# Nanobody design review: the Methylosinus phosphopantetheine-binding protein

Target, phosphopantetheine-binding protein from Methylosinus: MADDPQEKAKLVEEIIEVIAAEGMVDRTKVTPDATIESLDLKSVDIVMILTALEEKFNVYIPMDGSLQDAKTVEALIGAIAEYVMKEREKQ

Starting nanobody, numbered sequentially along its chain: QVQLQESGGGLVQAGGSLRLSCAASRSLDNIYRMNWYRQPPGMQRELVATISGTGFTHYADSVKGRFTISRDRARNTVYLQMNSLKPEDTGVYYCNAIFIDSIYDSLDFYWGQGTQVTVSS

Predicted complex (target, then binder):
């Protein structure tokens, strides 16, 4: 379950959709090498994205070093996805 | 500068209740999160409860079902209702607020001075 590639791929797509919707960013610009800076995402956008993800997945997403250090969208999504999957393993 | 003032701590018998308040010196409109942390005697500070700007809440496992975090936007205040208190809930409780600063594109962290909670057996 925790290592299911199909579940992870689906989760990543859901996270991308939230980033695009909450960040008001064209979905086609949300590529693996995009950066928070290149998408012009401000601090308010990031916290709105995180808040929406917490509500959607019913998980607490800590503002720890992994999230703070993420420079690319791929790194940010990876950190979020990993945390959500870990929380789901506790079932 | 934002000031956070905790109140409502004290001495209470096990099984009792207390309500902590954390009043902020400004509007909560740009708030990302308000948190309650506690520091038990001789131990590290630990997260107790959080409430997001949209009202999403989270609790440490040790307090789930006994503690409730809530917010009064008109009074710029966050509360922690603590029921069924146990001696292990003893510690200094700190309010923490994280604000979004759109001008500098940053998150600003503020801490209160803490309020003592002592639960006797």
């Amino acid at each position: 379950m925790a290592d299911d590639p199909q579940e992870k791929a689906k989760l990543v797509e859901e996270i991308i959709e939230v980033i695009a919707a909450e960040g008001m960013v064209d979905r086609t610009k949300v590529t693996p090498d995009a950066t928070i800076e290149s998408l012009d995402l401000k601090s308010v956008d990031i916290v709105m994205i995180l808040t929406a993800l917490e509500e959607k997945f019913n998980v607490y997403i800590p503002m720890d070093g992994s999230l703070q250090d993420a420079k690319t969208v791929e790194a940010l999504i990876g950190a979020i996805a990993e945390y959500v999957m870990k929380e789901r393993e506790k079932q | 500068q934002v000031q956070l003032q905790e109140s409502g701590g004290g001495l209470v018998q096990a099984g009792g209740s207390l309500r902590l308040s954390c009043a902020a010196s400004r509007s909560l409109d740009n708030i990302y999160r308000m948190n309650w942390y506690r520091q038990p005697p001789g131990m590290q500070r630990e997260l107790v409860a959080t409430i997001s700007g949209t009202g999403f809440t989270h609790y440490a496992d040790s307090v789930k079902g006994r503690f409730t975090i809530s917010r009064d936007r008109a009074r710029n205040t966050v509360y922690l209702q603590m029921n069924s208190l146990k001696p292990e809930d003893t510690g200094v409780y700190y309010c923490n607020a994280i604000f979004i600063d759109s001008i500098y594109d940053s998150l600003d962290f503020y801490w209160g001075q803490g309020t003592q909670v002592t639960v006797s057996s």

Every structure and binding effect described here is a computational prediction, not a measurement.

## 1. Arg33Trp

Predicted binding after Arg33Trp is sharply reduced. In the binder's CDR1, Arg33 forms a salt bridge with target Glu54, lies against and hydrogen-bonds to Tyr60, and bonds to the Ile61 backbone. The variant has no reliable pose, probably because a bulky, neutral ring cannot replace a flexible positive side chain. The starting sequence remains the working design.

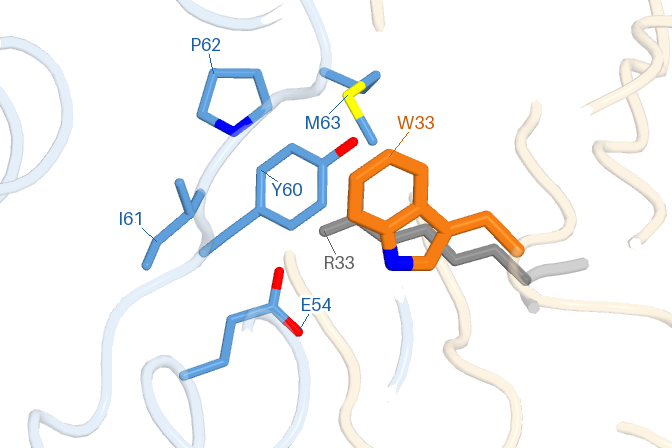
Arg33Trp near target Glu54, Tyr60 and Ile61, with the old side chain gray, the new one orange and target residues blue. In every panel, a dashed line is a polar contact in that particular model; a bond that most other predictions lack is treated as absent in the text.

## 2. Thr54Ala

Variant Thr54Ala is predicted to be affinity-lowering. The binder's Thr54, in CDR2, rests against target Thr51 and hydrogen-bonds to Glu55. Alanine leaves the pose uncertain, suggesting that threonine's hydroxyl and branched shape suit this helix surface. Threonine stays.

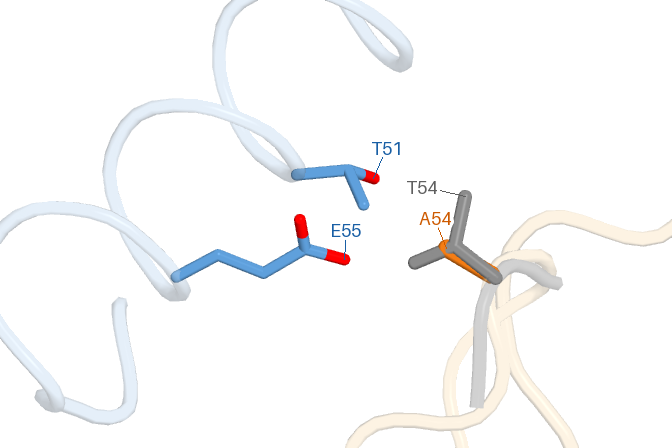
Thr54Ala overlaid on the earlier pose, with target Thr51 and Glu55.

## 3. Phe56Val

Next comes Phe56Val, which is expected to hurt binding. This CDR2 ring covers target Glu54, Asn58 and Val59, where a helix gives way to a loop. Valine is also hydrophobic but probably too short to span them, and no dependable pose emerges. The swap is dropped.

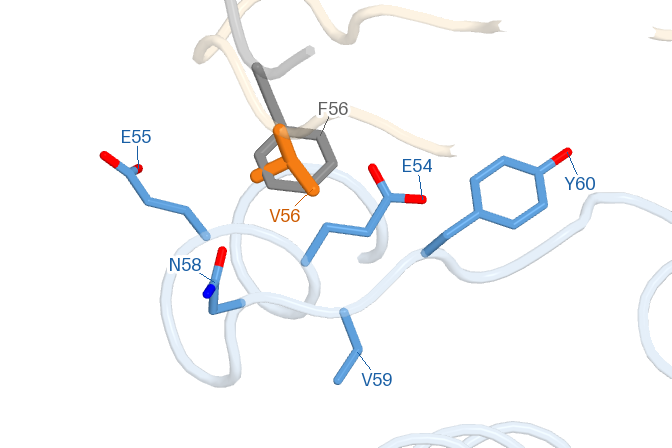
Phe56Val with target Glu54, Asn58 and Val59.

## 4. Ile100Phe

The computed verdict on Ile100Phe is that binding worsens. The binder's Ile100, in CDR3, sits against target Val44 and Val47. With phenylalanine the complex is poorly defined, so this hydrophobic patch may fit a branched aliphatic group better than a broad ring. Isoleucine stays.

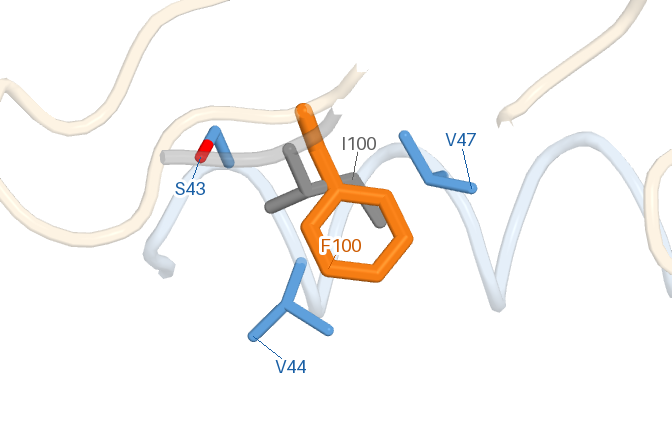
Ile100Phe with target Ser43, Val44 and Val47.

## 5. Ser52Leu

The predicted effect of Ser52Leu is that binding gets stronger. Serine at this CDR2 position only grazes target Thr51, whereas leucine packs against both Thr51 and Glu54, plausibly filling spare room along the helix.

Other contacts shift too. Binder Tyr37 gains a hydrogen bond to target Tyr60, and binder Asp61 a salt bridge with Lys90. Meanwhile Arg33 loses its hydrogen bond to Tyr60, binder Thr50 eases off that ring, and Phe56 stops packing against Glu54. Leu52 joins the working design.

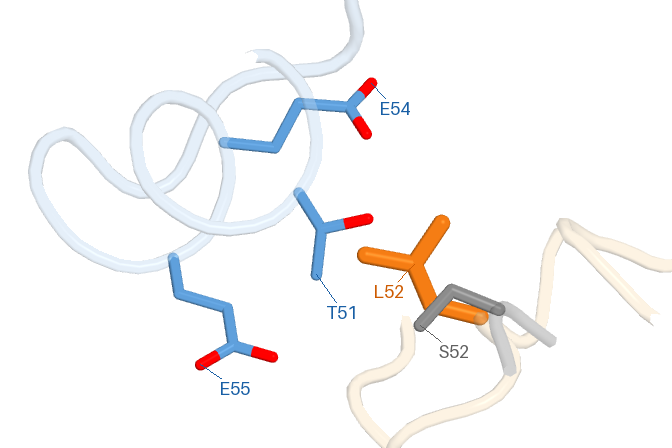
Ser52Leu with target Thr51, Glu54 and Glu55.

## 6. Thr50Ile

Thr50Ile is modelled as severely impairing binding. The binder's Thr50, in CDR2, now just brushes target Tyr60, yet isoleucine leaves no trustworthy pose. That light contact does not explain so large a loss, though there may be little room for a bigger side chain. Threonine stays.

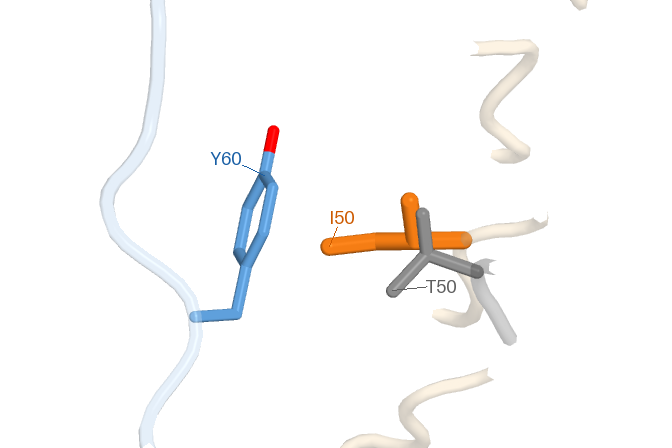
Thr50Ile beside target Tyr60.

## 7. Ser106Asn

Predicted binding after Ser106Asn is essentially unchanged. Both versions of this CDR3 residue hydrogen-bond to target Ser43 through their own backbone, which probably explains why the side chain matters little. The working design keeps serine.

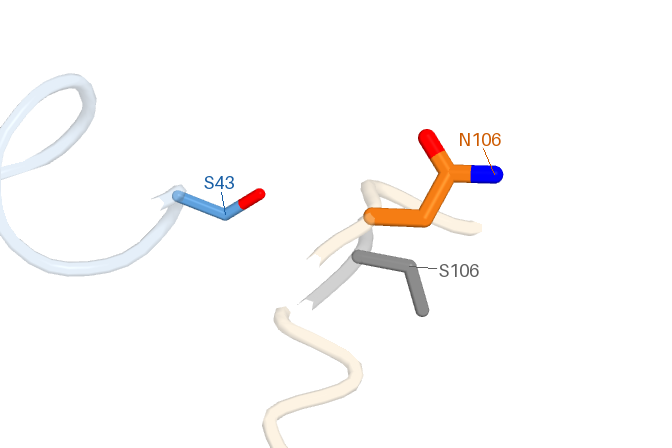
Ser106Asn beside target Ser43.

## 8. Asp105Gln

Variant Asp105Gln is predicted to be strongly affinity-lowering. Asp105, in CDR3, lies against target Lys42 and makes several hydrogen bonds with Ser43, involving side chains and backbones. Glutamine gives no reliable pose. A short carboxylate seems well matched to this site at the start of a helix, where backbone NH groups are typically exposed. Aspartate stays.

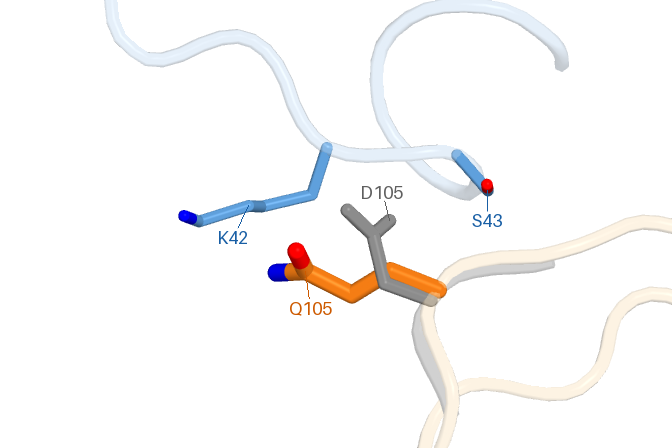
Asp105Gln overlaid on the earlier pose, with target Lys42 and Ser43.

## 9. Thr54Asn

Consider Thr54Asn, which is expected to hurt binding badly. Asparagine keeps threonine's hydrogen bond to target Glu55, so the contacts do not explain the drop. Together with the alanine variant, this suggests that threonine's shape matters alongside its polarity. The swap is dropped.

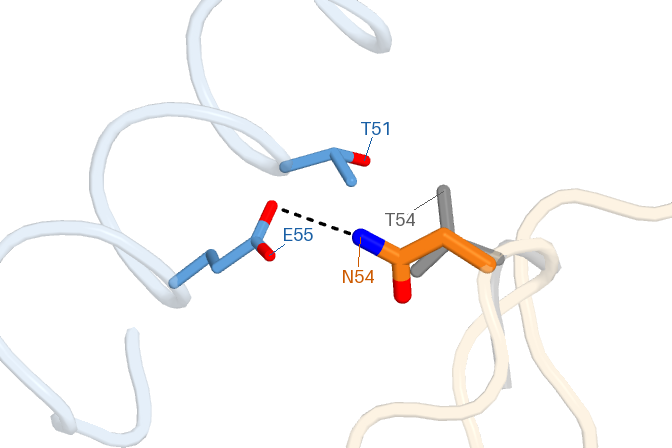
Thr54Asn with target Thr51 and Glu55.

## 10. Asp105Ser

The computed verdict on Asp105Ser is that binding becomes much worse. Aspartate's contacts with target Lys42 and Ser43 give way to an uncertain pose. Both a longer and a shorter neutral polar residue fare poorly, which points to aspartate's charge and geometry. It remains in place.

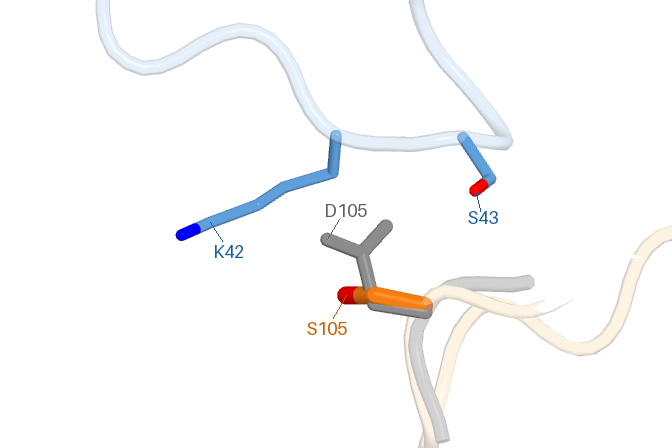
Asp105Ser overlaid on the earlier pose, with target Lys42 and Ser43.

## 11. Thr54Asp

The predicted effect of Thr54Asp is that binding gets far weaker, with no settled pose. Threonine can donate a hydrogen bond to target Glu55, whereas aspartate presents a like charge. Repulsion may compound a poor fit, since neutral replacements also lose ground. Threonine stays.

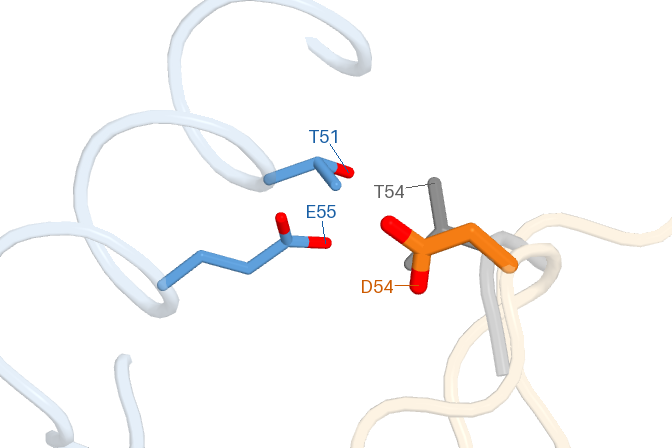
Thr54Asp with target Thr51 and Glu55.

## 12. Thr50Arg

Thr50Arg is modelled as greatly impairing binding. A long, charged side chain replaces threonine's slight contact with target Tyr60, and the pose becomes unreliable. Isoleucine and arginine differ chemically but are both larger than threonine, so crowding is a plausible shared cause. The swap is dropped.

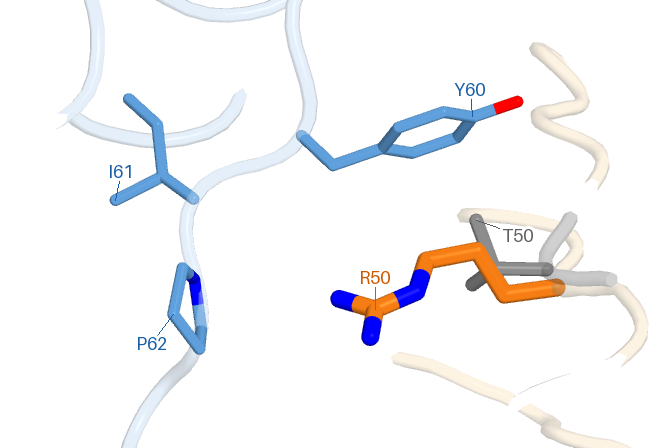
Thr50Arg with target Tyr60, Ile61 and Pro62.

## 13. His58Tyr

Predicted binding after His58Tyr is improved. Histidine at this CDR2 position contacts only target Tyr60. Tyrosine keeps that contact, adds packing against target Asn58, Val59 and Glu87, and hydrogen-bonds to Glu87 and Lys90. The longer, hydroxyl-tipped ring appears to help by spanning the loop and a neighbouring helix. Tyr58 joins Leu52 in the working design.

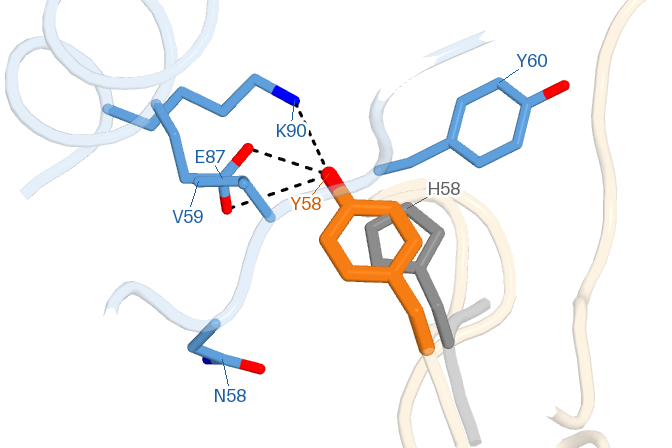
His58Tyr with target Asn58, Val59, Tyr60, Glu87 and Lys90.

## 14. Arg33Lys

Variant Arg33Lys is predicted to be affinity-enhancing. Lysine preserves the salt bridge with target Glu54, gives up arginine's packing against Tyr60, and makes a hydrogen bond to the Ile61 backbone.

Elsewhere, binder Tyr32 gains contact with Glu54, Ile98 with Met63, and Ile100 with Ser43, while the backbones of Asp105 and Ser106 lose their bonds to Ser43. Unlike tryptophan, lysine retains the charge, and its slimmer tip may let nearby residues settle closer. Lys33 is carried forward.

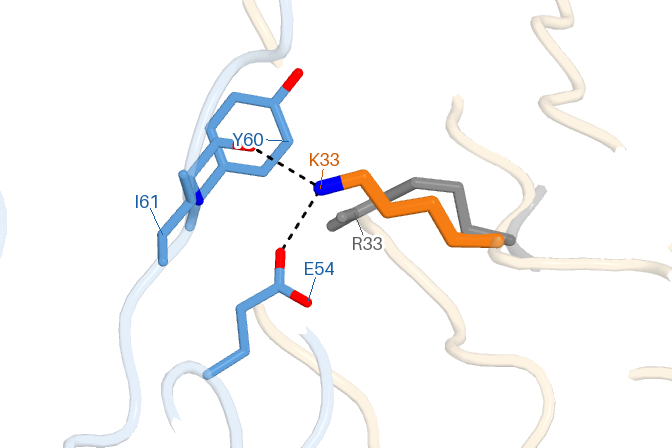
Arg33Lys with target Glu54, Tyr60 and Ile61.

## 15. Ile31Val

Next is Ile31Val, which is not expected to change binding appreciably. Neither residue at this CDR1 position makes lasting contact with the target, so trimming one carbon probably leaves the interface alone. Isoleucine stays.

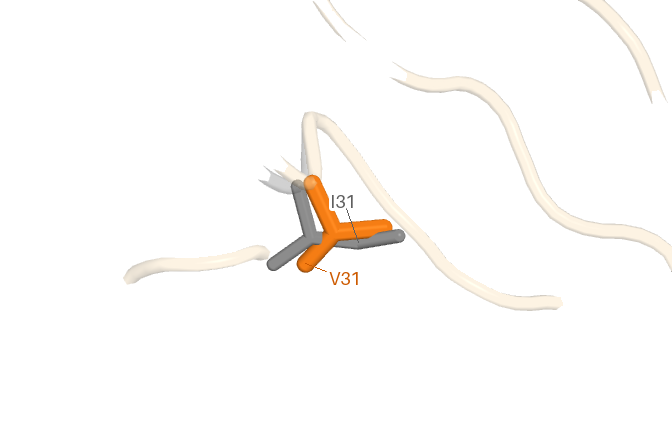
Ile31Val, with no target residue close enough to draw.

## 16. Asp101Asn

The computed verdict on Asp101Asn is that binding holds steady. Both side chains at this CDR3 position only skim target Ser43, so the charge appears dispensable here. The working design keeps aspartate.

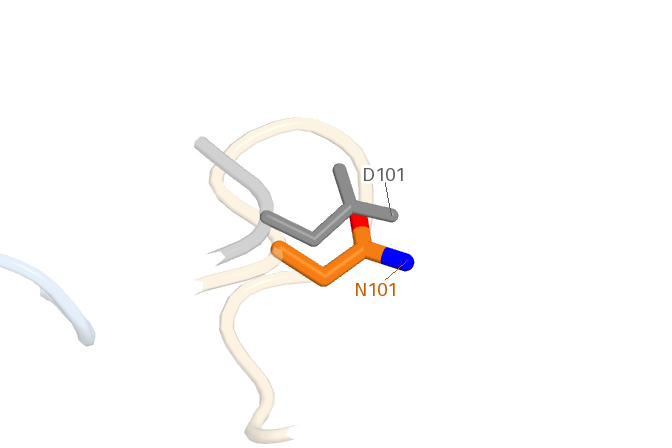
Asp101Asn, with no target residue near enough to show.

## 17. Ile103Glu

The predicted effect of Ile103Glu is that binding gets neither stronger nor weaker. This CDR3 position has no persistent target contact before or after, which likely explains why it tolerates a new charge. The swap is not adopted.

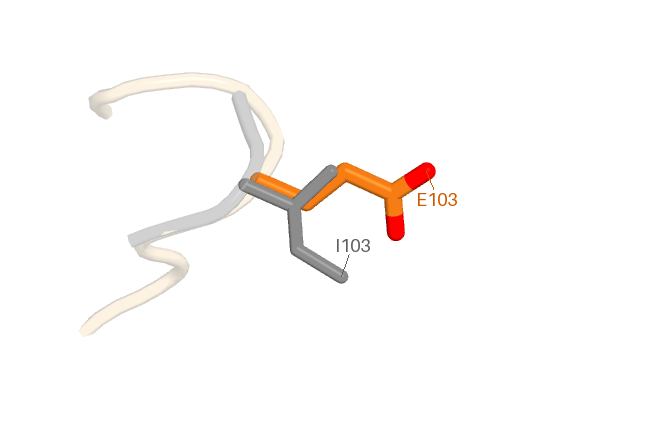
Ile103Glu, with no target residue within drawing range.

## The resulting design

The best design combines Ser52Leu, His58Tyr and Arg33Lys. It is predicted to bind far better than the start, with a confidently modelled interface.

Final nanobody: QVQLQESGGGLVQAGGSLRLSCAASRSLDNIYKMNWYRQPPGMQRELVATILGTGFTYYADSVKGRFTISRDRARNTVYLQMNSLKPEDTGVYYCNAIFIDSIYDSLDFYWGQGTQVTVSS

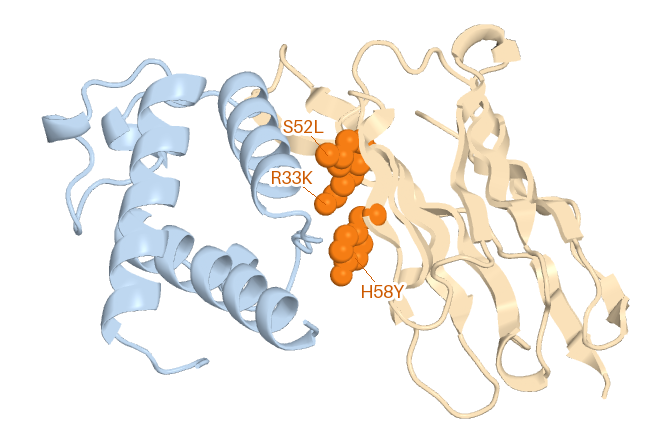
The final complex, with the target pale blue, the binder pale orange and the changed side chains as orange spheres.

## What this target wants

Around target Glu54, the predictions favor a slim positive side chain at binder position 33, with lysine ahead of arginine. Binder Tyr32 also bonds to Glu54 while covering target Val47, Leu50 and Met63. Along the same helix, they favor leucine at binder position 52 against Thr51 and Glu54, and threonine at 54 bonding to Glu55.

At the adjoining loop, they favor aromatic reach: binder Phe56 against target Glu55 and Asn58, and binder Tyr58 extending from Tyr60 to Glu87. Framework Tyr37 and Leu47 also meet Tyr60. Framework Asp61 ends up near the like-charged Glu87, a possible liability that remains untested.

In CDR3, they favor Ile100 against target Ser43, Val44 and Val47, and Asp105 beside Lys42 and Ser43, while Ile98 and Phe109 cover Met63.

The predictions argue against bulky rings at binder positions 33 and 100, larger residues at 50, a small one at 56, and replacing Thr54 or Asp105. Positions 31, 101, 103 and 106 each tolerate the one swap tried, without a computed gain.